Reading a nanobody interface with an NRDE family protein

The target is an NRDE family protein from Pseudomonadota: MCLIIVGWRAHPEYPLVVAANRDEFFARPTAFARRWPDAPSVIGGLDLEAGGTWLGVTDSGRFAAVTNVREPGMAKGRRSRGNLTRHYLTGMASAAEFAGAIDHDAYSGFNLLLGDGDSLYYVSNRDGEPRPLAPGVYGLSNHLLDSPWPKLVKARTALSDALPDLPDTTGLFELLADDAIVADDRLPDTGVPLAWERLLSAVFVRSPDYGTRASTVLWLHRSGETYFCERSFDAAGPIQYSVISTSV

The starting binder is a nanobody: EVQLVESGGGVVQPGGSLRLSCAASGFTYPALFSYWYRQAAGIERELIAAIDDDGETAYVDSVKGRFTISRDNSENTMYLQMNSLRAEDTGLYYCARDPDTSRRHRSRNDELYSWGQGTLVTVSS

Residues are numbered sequentially along each chain, not by an antibody scheme. The site includes the target's aromatic Phe25, Trp196 and Tyr210, with charged residues such as Glu24, Arg28, Arg81 and Asp209 around them. The binder's CDR1 loop meets the three rings, CDR2 lies along target Phe25 to Arg28, and CDR3 reaches the stretch from target Pro193 to Leu199.

All structures and outcomes here are computer predictions, not measurements. Each variant is compared with the baseline, the best design up to that point.

Problem: What happens if we change binder aspartate 98 to glutamate, in CDR3?

Solution: This is a predicted loss, and the baseline stands. Both side chains rest against target Pro193 and Trp196, but their neighbours shift. Binder Thr101 loses its hydrogen bond to the backbone of target Leu194, while binder Leu32 and Leu112 part from target Trp196 and Leu199, respectively. New packing by binder Pro99 and Leu112 apparently cannot offset the disturbance of a longer side chain.

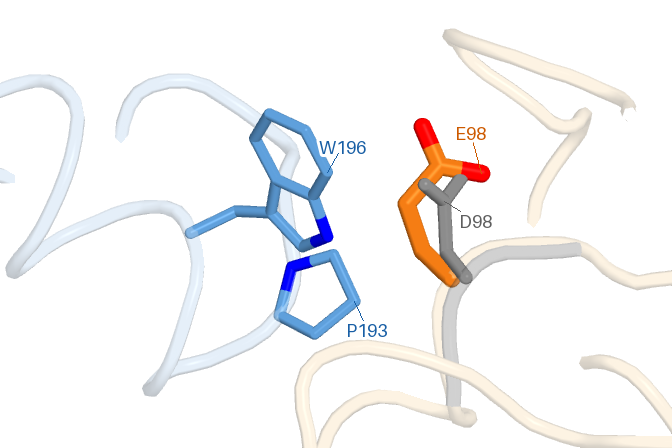
Aspartate 98 to glutamate, with the old side chain gray, the new one orange, and target Pro193 and Trp196 blue. These views use one predicted model apiece and draw its polar contacts as dashes; the description keeps to bonds found in a majority of the models.

Problem: How about binder aspartate 52 to asparagine, in CDR2?

Solution: A predicted gain follows, and this variant becomes the baseline. Aspartate lies against target Phe25 with its negative charge near target Glu24. Asparagine keeps the packing and drops the charge, plausibly easing repulsion. Binder Glu56 also trades a salt bridge with target Arg28 for one with target Arg81 and itself approaches Glu24, so the explanation may be less simple.

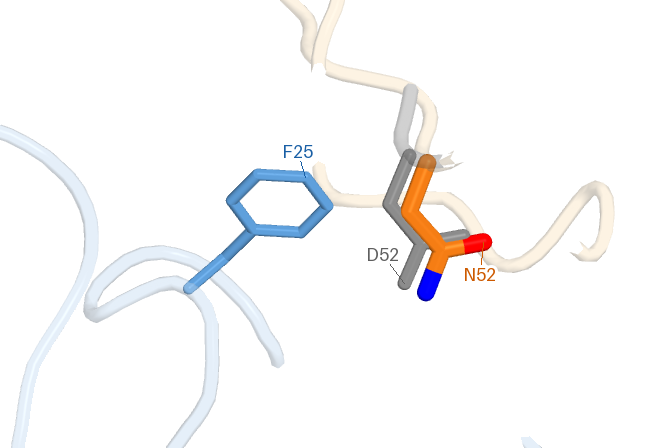
Aspartate 52 to asparagine, beside target Phe25.

Problem: What if we combine binder aspartate 54 to leucine and alanine 58 to histidine in CDR2 with leucine 112 to isoleucine in CDR3?

Solution: The predicted loss is large, and the variant cannot be placed reliably on the target. In the baseline, Asp54 forms a salt bridge with target Arg81, Ala58 nestles against target Phe25, Ala27 and Arg28, and Leu112 touches target Leu199. A broken charge pair or a crowded histidine could be responsible, but the effects cannot be separated.

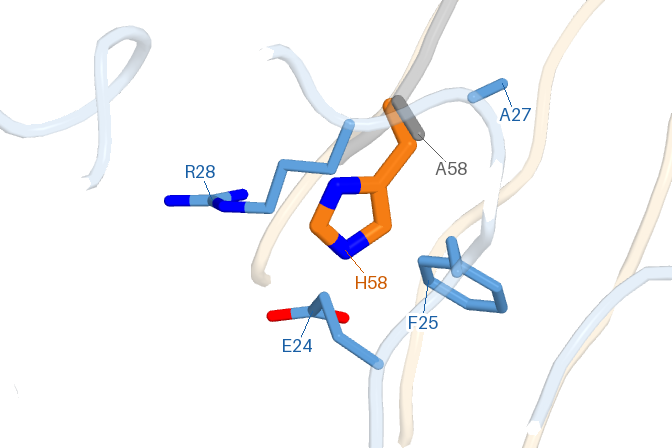
Alanine 58 to histidine, laid onto the baseline pose near target Glu24, Phe25, Ala27 and Arg28.

Problem: How does the binder fare with phenylalanine 33 to tyrosine in CDR1, plus alanine 50 to threonine and glutamate 56 to serine in CDR2?

Solution: It suffers a large predicted loss, with no dependable bound structure. Baseline Phe33 touches all three target rings, Ala50 sits against target Phe25, and Glu56 pairs with target Arg81. The variant adds bulk and hydroxyl groups at a hydrophobic patch while removing a salt bridge, any of which may hurt.

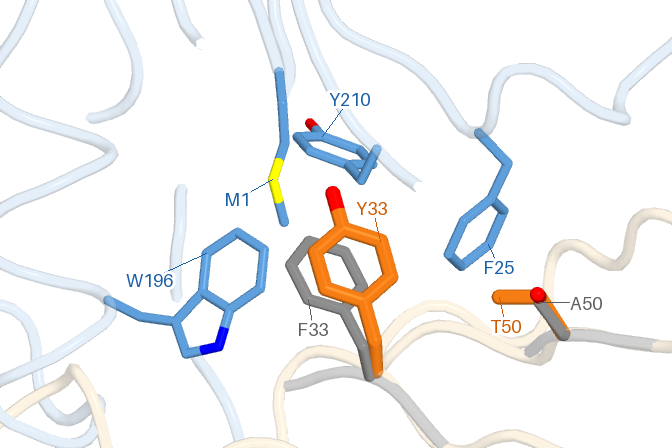
Phenylalanine 33 to tyrosine and alanine 50 to threonine, laid onto the baseline pose near target Phe25, Trp196 and Tyr210.

Problem: What do you expect from binder arginine 106 to lysine, in CDR3?

Solution: Predicted binding is essentially unchanged, so arginine stays. In this baseline it has no consistent partner, and lysine only grazes target Asp184 and Arg198. The charge is conserved, and there seems little to disturb.

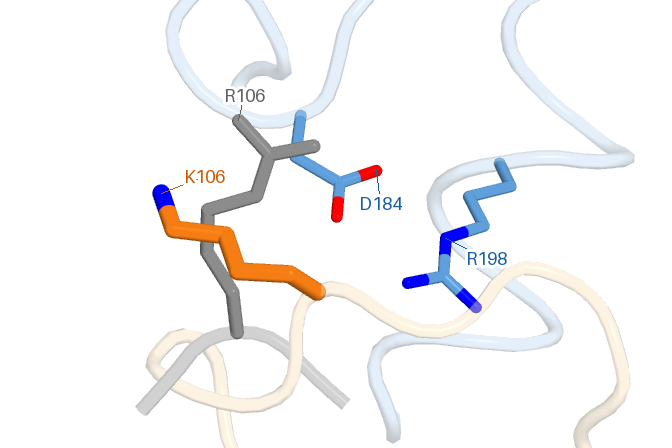
Arginine 106 to lysine near target Asp184 and Arg198, with the old binder laid onto the new pose.

Problem: Take binder tyrosine 35 to asparagine in CDR1, with aspartate 53 to valine and threonine 57 to lysine in CDR2. Which way does it go?

Solution: The result is a large predicted loss, and the binding arrangement becomes uncertain. Baseline Tyr35 spans target Phe25 and Asp209, Asp53 leans on target Pro72, and Thr57 makes a backbone hydrogen bond with target Arg28. Asparagine probably cannot fill the ring's space, though either companion substitution could contribute.

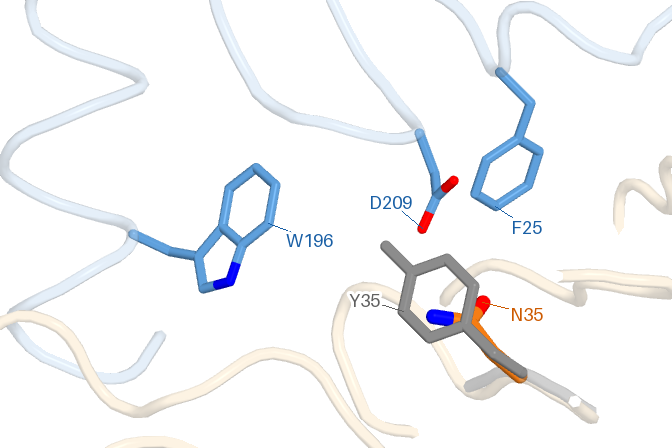
Tyrosine 35 to asparagine, laid onto the baseline pose near target Phe25, Trp196 and Asp209.

Problem: What does binder alanine 58 to aspartate do, in CDR2?

Solution: On its own it brings a large predicted loss, leaving no convincing complex. Alanine's methyl group fits against target Phe25, Ala27 and Arg28. A nearby arginine might seem to invite an acid, but this spot probably lacks the room and water that a carboxylate needs. Tight space would also fit the earlier histidine variant.

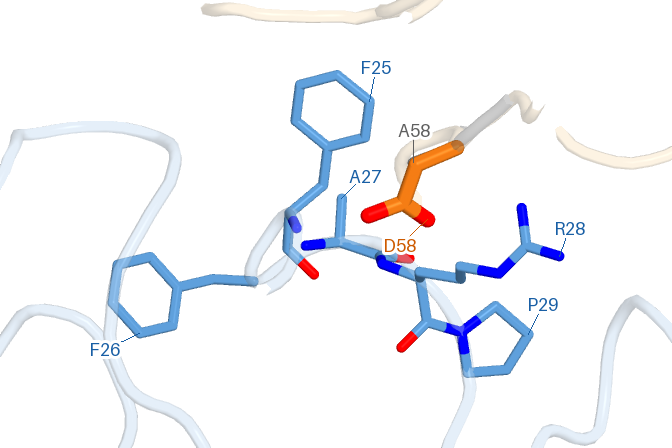
Alanine 58 to aspartate, laid onto the baseline pose beside target Phe25 through Pro29.

Problem: What follows from binder aspartate 53 to phenylalanine and glycine 55 to tryptophan in CDR2, with arginine 103 to aspartate in CDR3?

Solution: We get a large predicted loss and no trustworthy placement. Baseline Asp53 meets target Pro72, Gly55 brushes target Lys76, and Arg103 hydrogen bonds to the backbone of target Leu187. Two big rings may crowd the target loop, and aspartate cannot replace arginine as a hydrogen bond donor. Which matters most is unresolved.

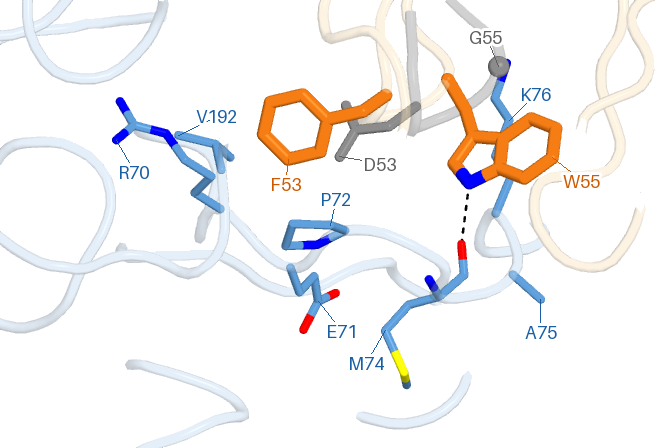
Aspartate 53 to phenylalanine and glycine 55 to tryptophan, near target residues including Pro72, Lys76 and Val192.

Problem: Within the binder's CDR3, what comes of proline 99 to serine, arginine 104 to lysine and glutamate 111 to proline?

Solution: Together they give a large predicted gain, and all three enter the baseline. Their own contacts explain little. Position 99 skims target Pro193 and Ala195, and now Trp196 too. Position 104 has no regular partner, and 111 just brushes target Ala195, before and after.

Elsewhere, binder Arg103 exchanges its bond to target Leu187 for a salt bridge with target Glu197, and binder Thr101 and Tyr37 gain packing against target Ala195 and Asp209, respectively. Since proline restricts the backbone, removing one and adding another may reshape the loop, but no single substitution can take the credit.

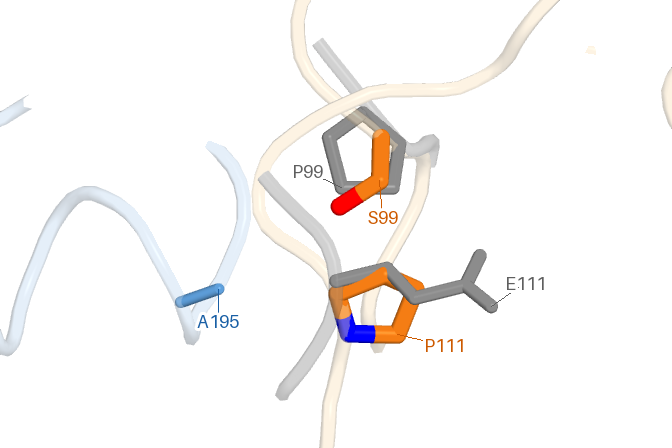
Proline 99 to serine and glutamate 111 to proline, with target Ala195.

Problem: How do binder tyrosine 35 to methionine, asparagine 52 to threonine and leucine 112 to isoleucine play out, one in each CDR?

Solution: They amount to a predicted loss, and none is kept. Methionine retains target Phe25 but loses Asp209, while threonine still meets Phe25. Isoleucine preserves the contacts with target Trp196 and Leu199 and swaps Ala195 for Pro208. Losing tyrosine's broad ring is one plausible cause.

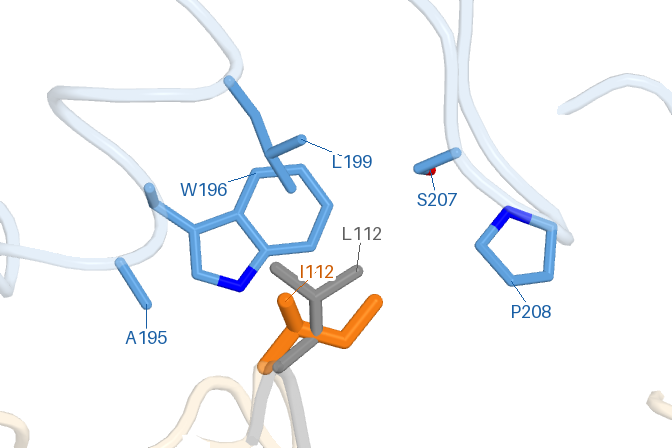
Leucine 112 to isoleucine, among target Ala195, Trp196, Leu199, Ser207 and Pro208.

Problem: And binder arginine 106 to asparagine, in CDR3?

Solution: The prediction holds about level, and the baseline remains. Arginine now rests on target Asp184 and Leu194, whereas asparagine only skirts target Asp184 and Arg198. Taken with the lysine variant, this suggests that neither length nor charge matters much here.

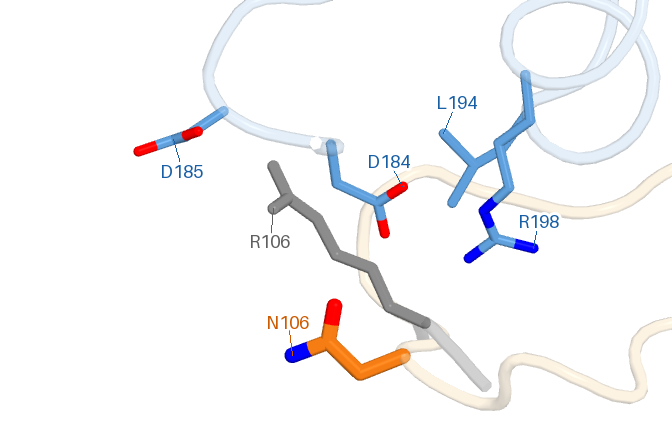
Arginine 106 to asparagine, near target Asp184, Asp185, Leu194 and Arg198.

Problem: Where does binder aspartate 110 to alanine, also in CDR3, take us?

Solution: It leads to a large predicted loss. Aspartate forms a salt bridge with target Arg198, while alanine scarcely reaches that residue or target Ala195. Binder Tyr37, Thr101 and Arg103 also lose packing, and Arg103 returns to target Leu187. The charge pair probably anchors the loop for its other contacts.

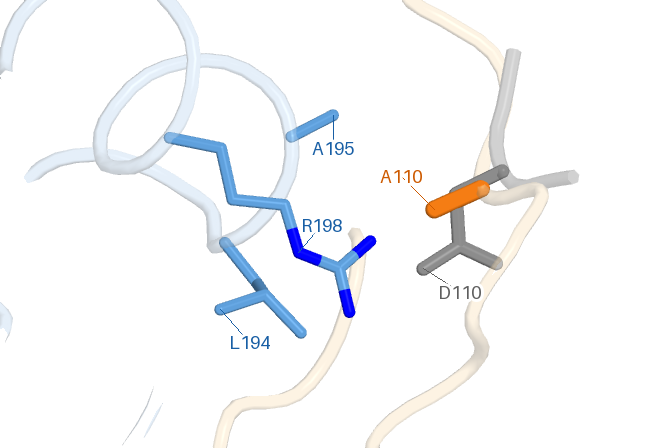
Aspartate 110 to alanine, with target Leu194, Ala195 and Arg198.

Problem: What happens on this baseline with binder asparagine 52 to aspartate, in CDR2?

Solution: Restoring the starting residue is a predicted loss. Packing against target Phe25 persists and binder Glu56 regains its salt bridge with target Arg28, but binder Tyr37 loses packing against target Asp209. Asparagine is thus favored in both backgrounds, although no close approach to target Glu24 appears this time, so repulsion remains a tentative explanation.

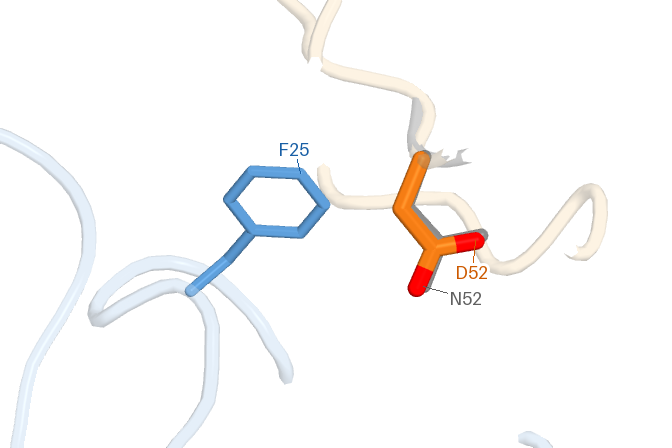
Asparagine 52 to aspartate, beside target Phe25.

Problem: What if binder asparagine 52 to aspartate comes with serine 99 to proline and arginine 108 to proline in CDR3?

Solution: Here the predicted loss is large, and no reliable complex emerges. Baseline Asn52 touches target Phe25, Ser99 lightly meets target Pro193, Ala195 and Trp196, and Arg108 has no lasting contact. The loss exceeds that of aspartate alone, suggesting that one or both prolines constrain CDR3 unfavorably.

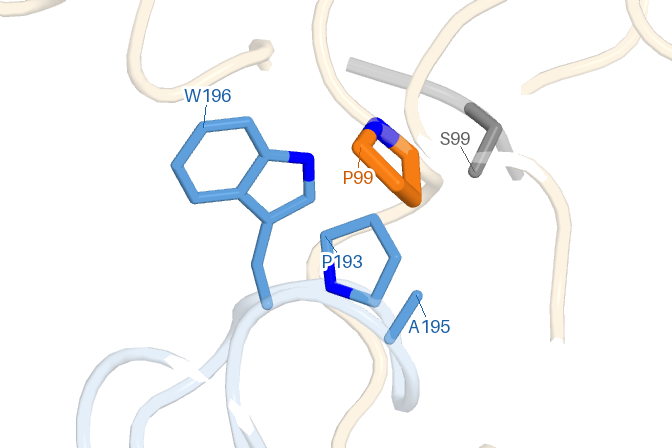
Serine 99 to proline, laid onto the baseline pose near target Pro193, Ala195 and Trp196.

Problem: What does binder phenylalanine 33 to tyrosine do by itself, in CDR1?

Solution: One added hydroxyl produces a large predicted loss. The ring still meets target Phe25, Trp196 and Tyr210, and even gains a hydrogen bond to Tyr210. However, binder Tyr35 and Tyr37 both lose packing against target Asp209. Accommodating the polar group probably costs more than its new bond returns.

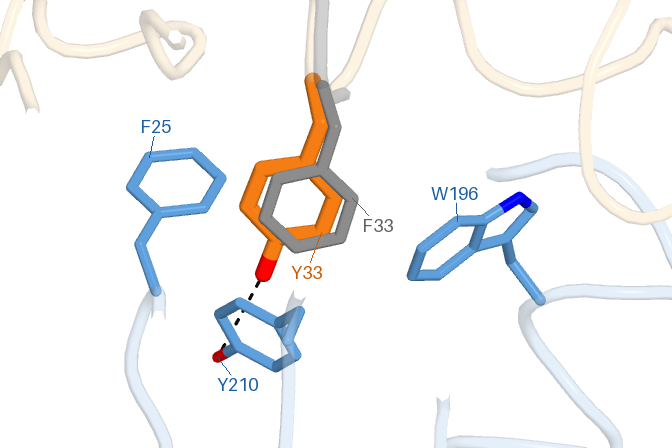
Phenylalanine 33 to tyrosine, among target Phe25, Trp196 and Tyr210.

The best design carries aspartate 52 to asparagine, proline 99 to serine, arginine 104 to lysine and glutamate 111 to proline. It shows a large predicted gain over the start, with a confidently modelled interface.

Its sequence is: EVQLVESGGGVVQPGGSLRLSCAASGFTYPALFSYWYRQAAGIERELIAAINDDGETAYVDSVKGRFTISRDNSENTMYLQMNSLRAEDTGLYYCARDSDTSRKHRSRNDPLYSWGQGTLVTVSS

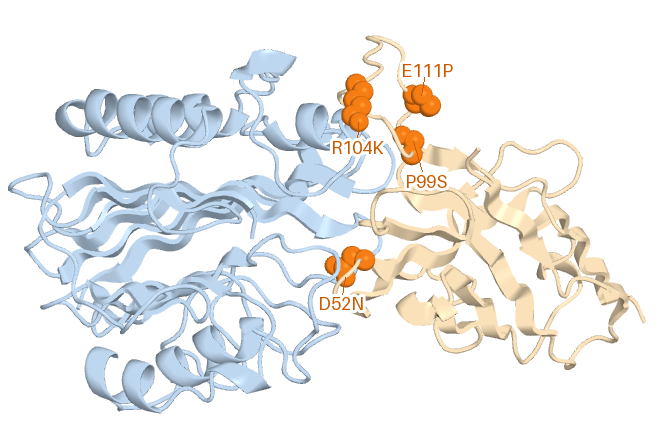
The whole final complex, with the target pale blue, the binder pale orange, and side chains that differ from the start as orange spheres.

So what does this target want? The predictions favor phenylalanine at binder position 33 against the target's three rings, and binder tyrosines 35, 37 and 113 around target Asp209. Beside target Phe25, they favor a small alanine at binder position 58 and neutral asparagine over aspartate at 52.

In CDR3, they favor Ser99, Lys104 and Pro111 as a set, a short aspartate at 98 against target Trp196, and aspartate at 110 paired with target Arg198. In that modelled loop, binder Thr101 bonds to the target backbone, binder Arg103 pairs with target Glu197, and binder Leu112 supplies hydrophobic packing, while position 106 tolerates both replacements tried. The changes to avoid are a hydroxyl on the ring at 33, an acid or probably any bulk at 58, a longer acid at 98, and removal of the salt bridge at 110.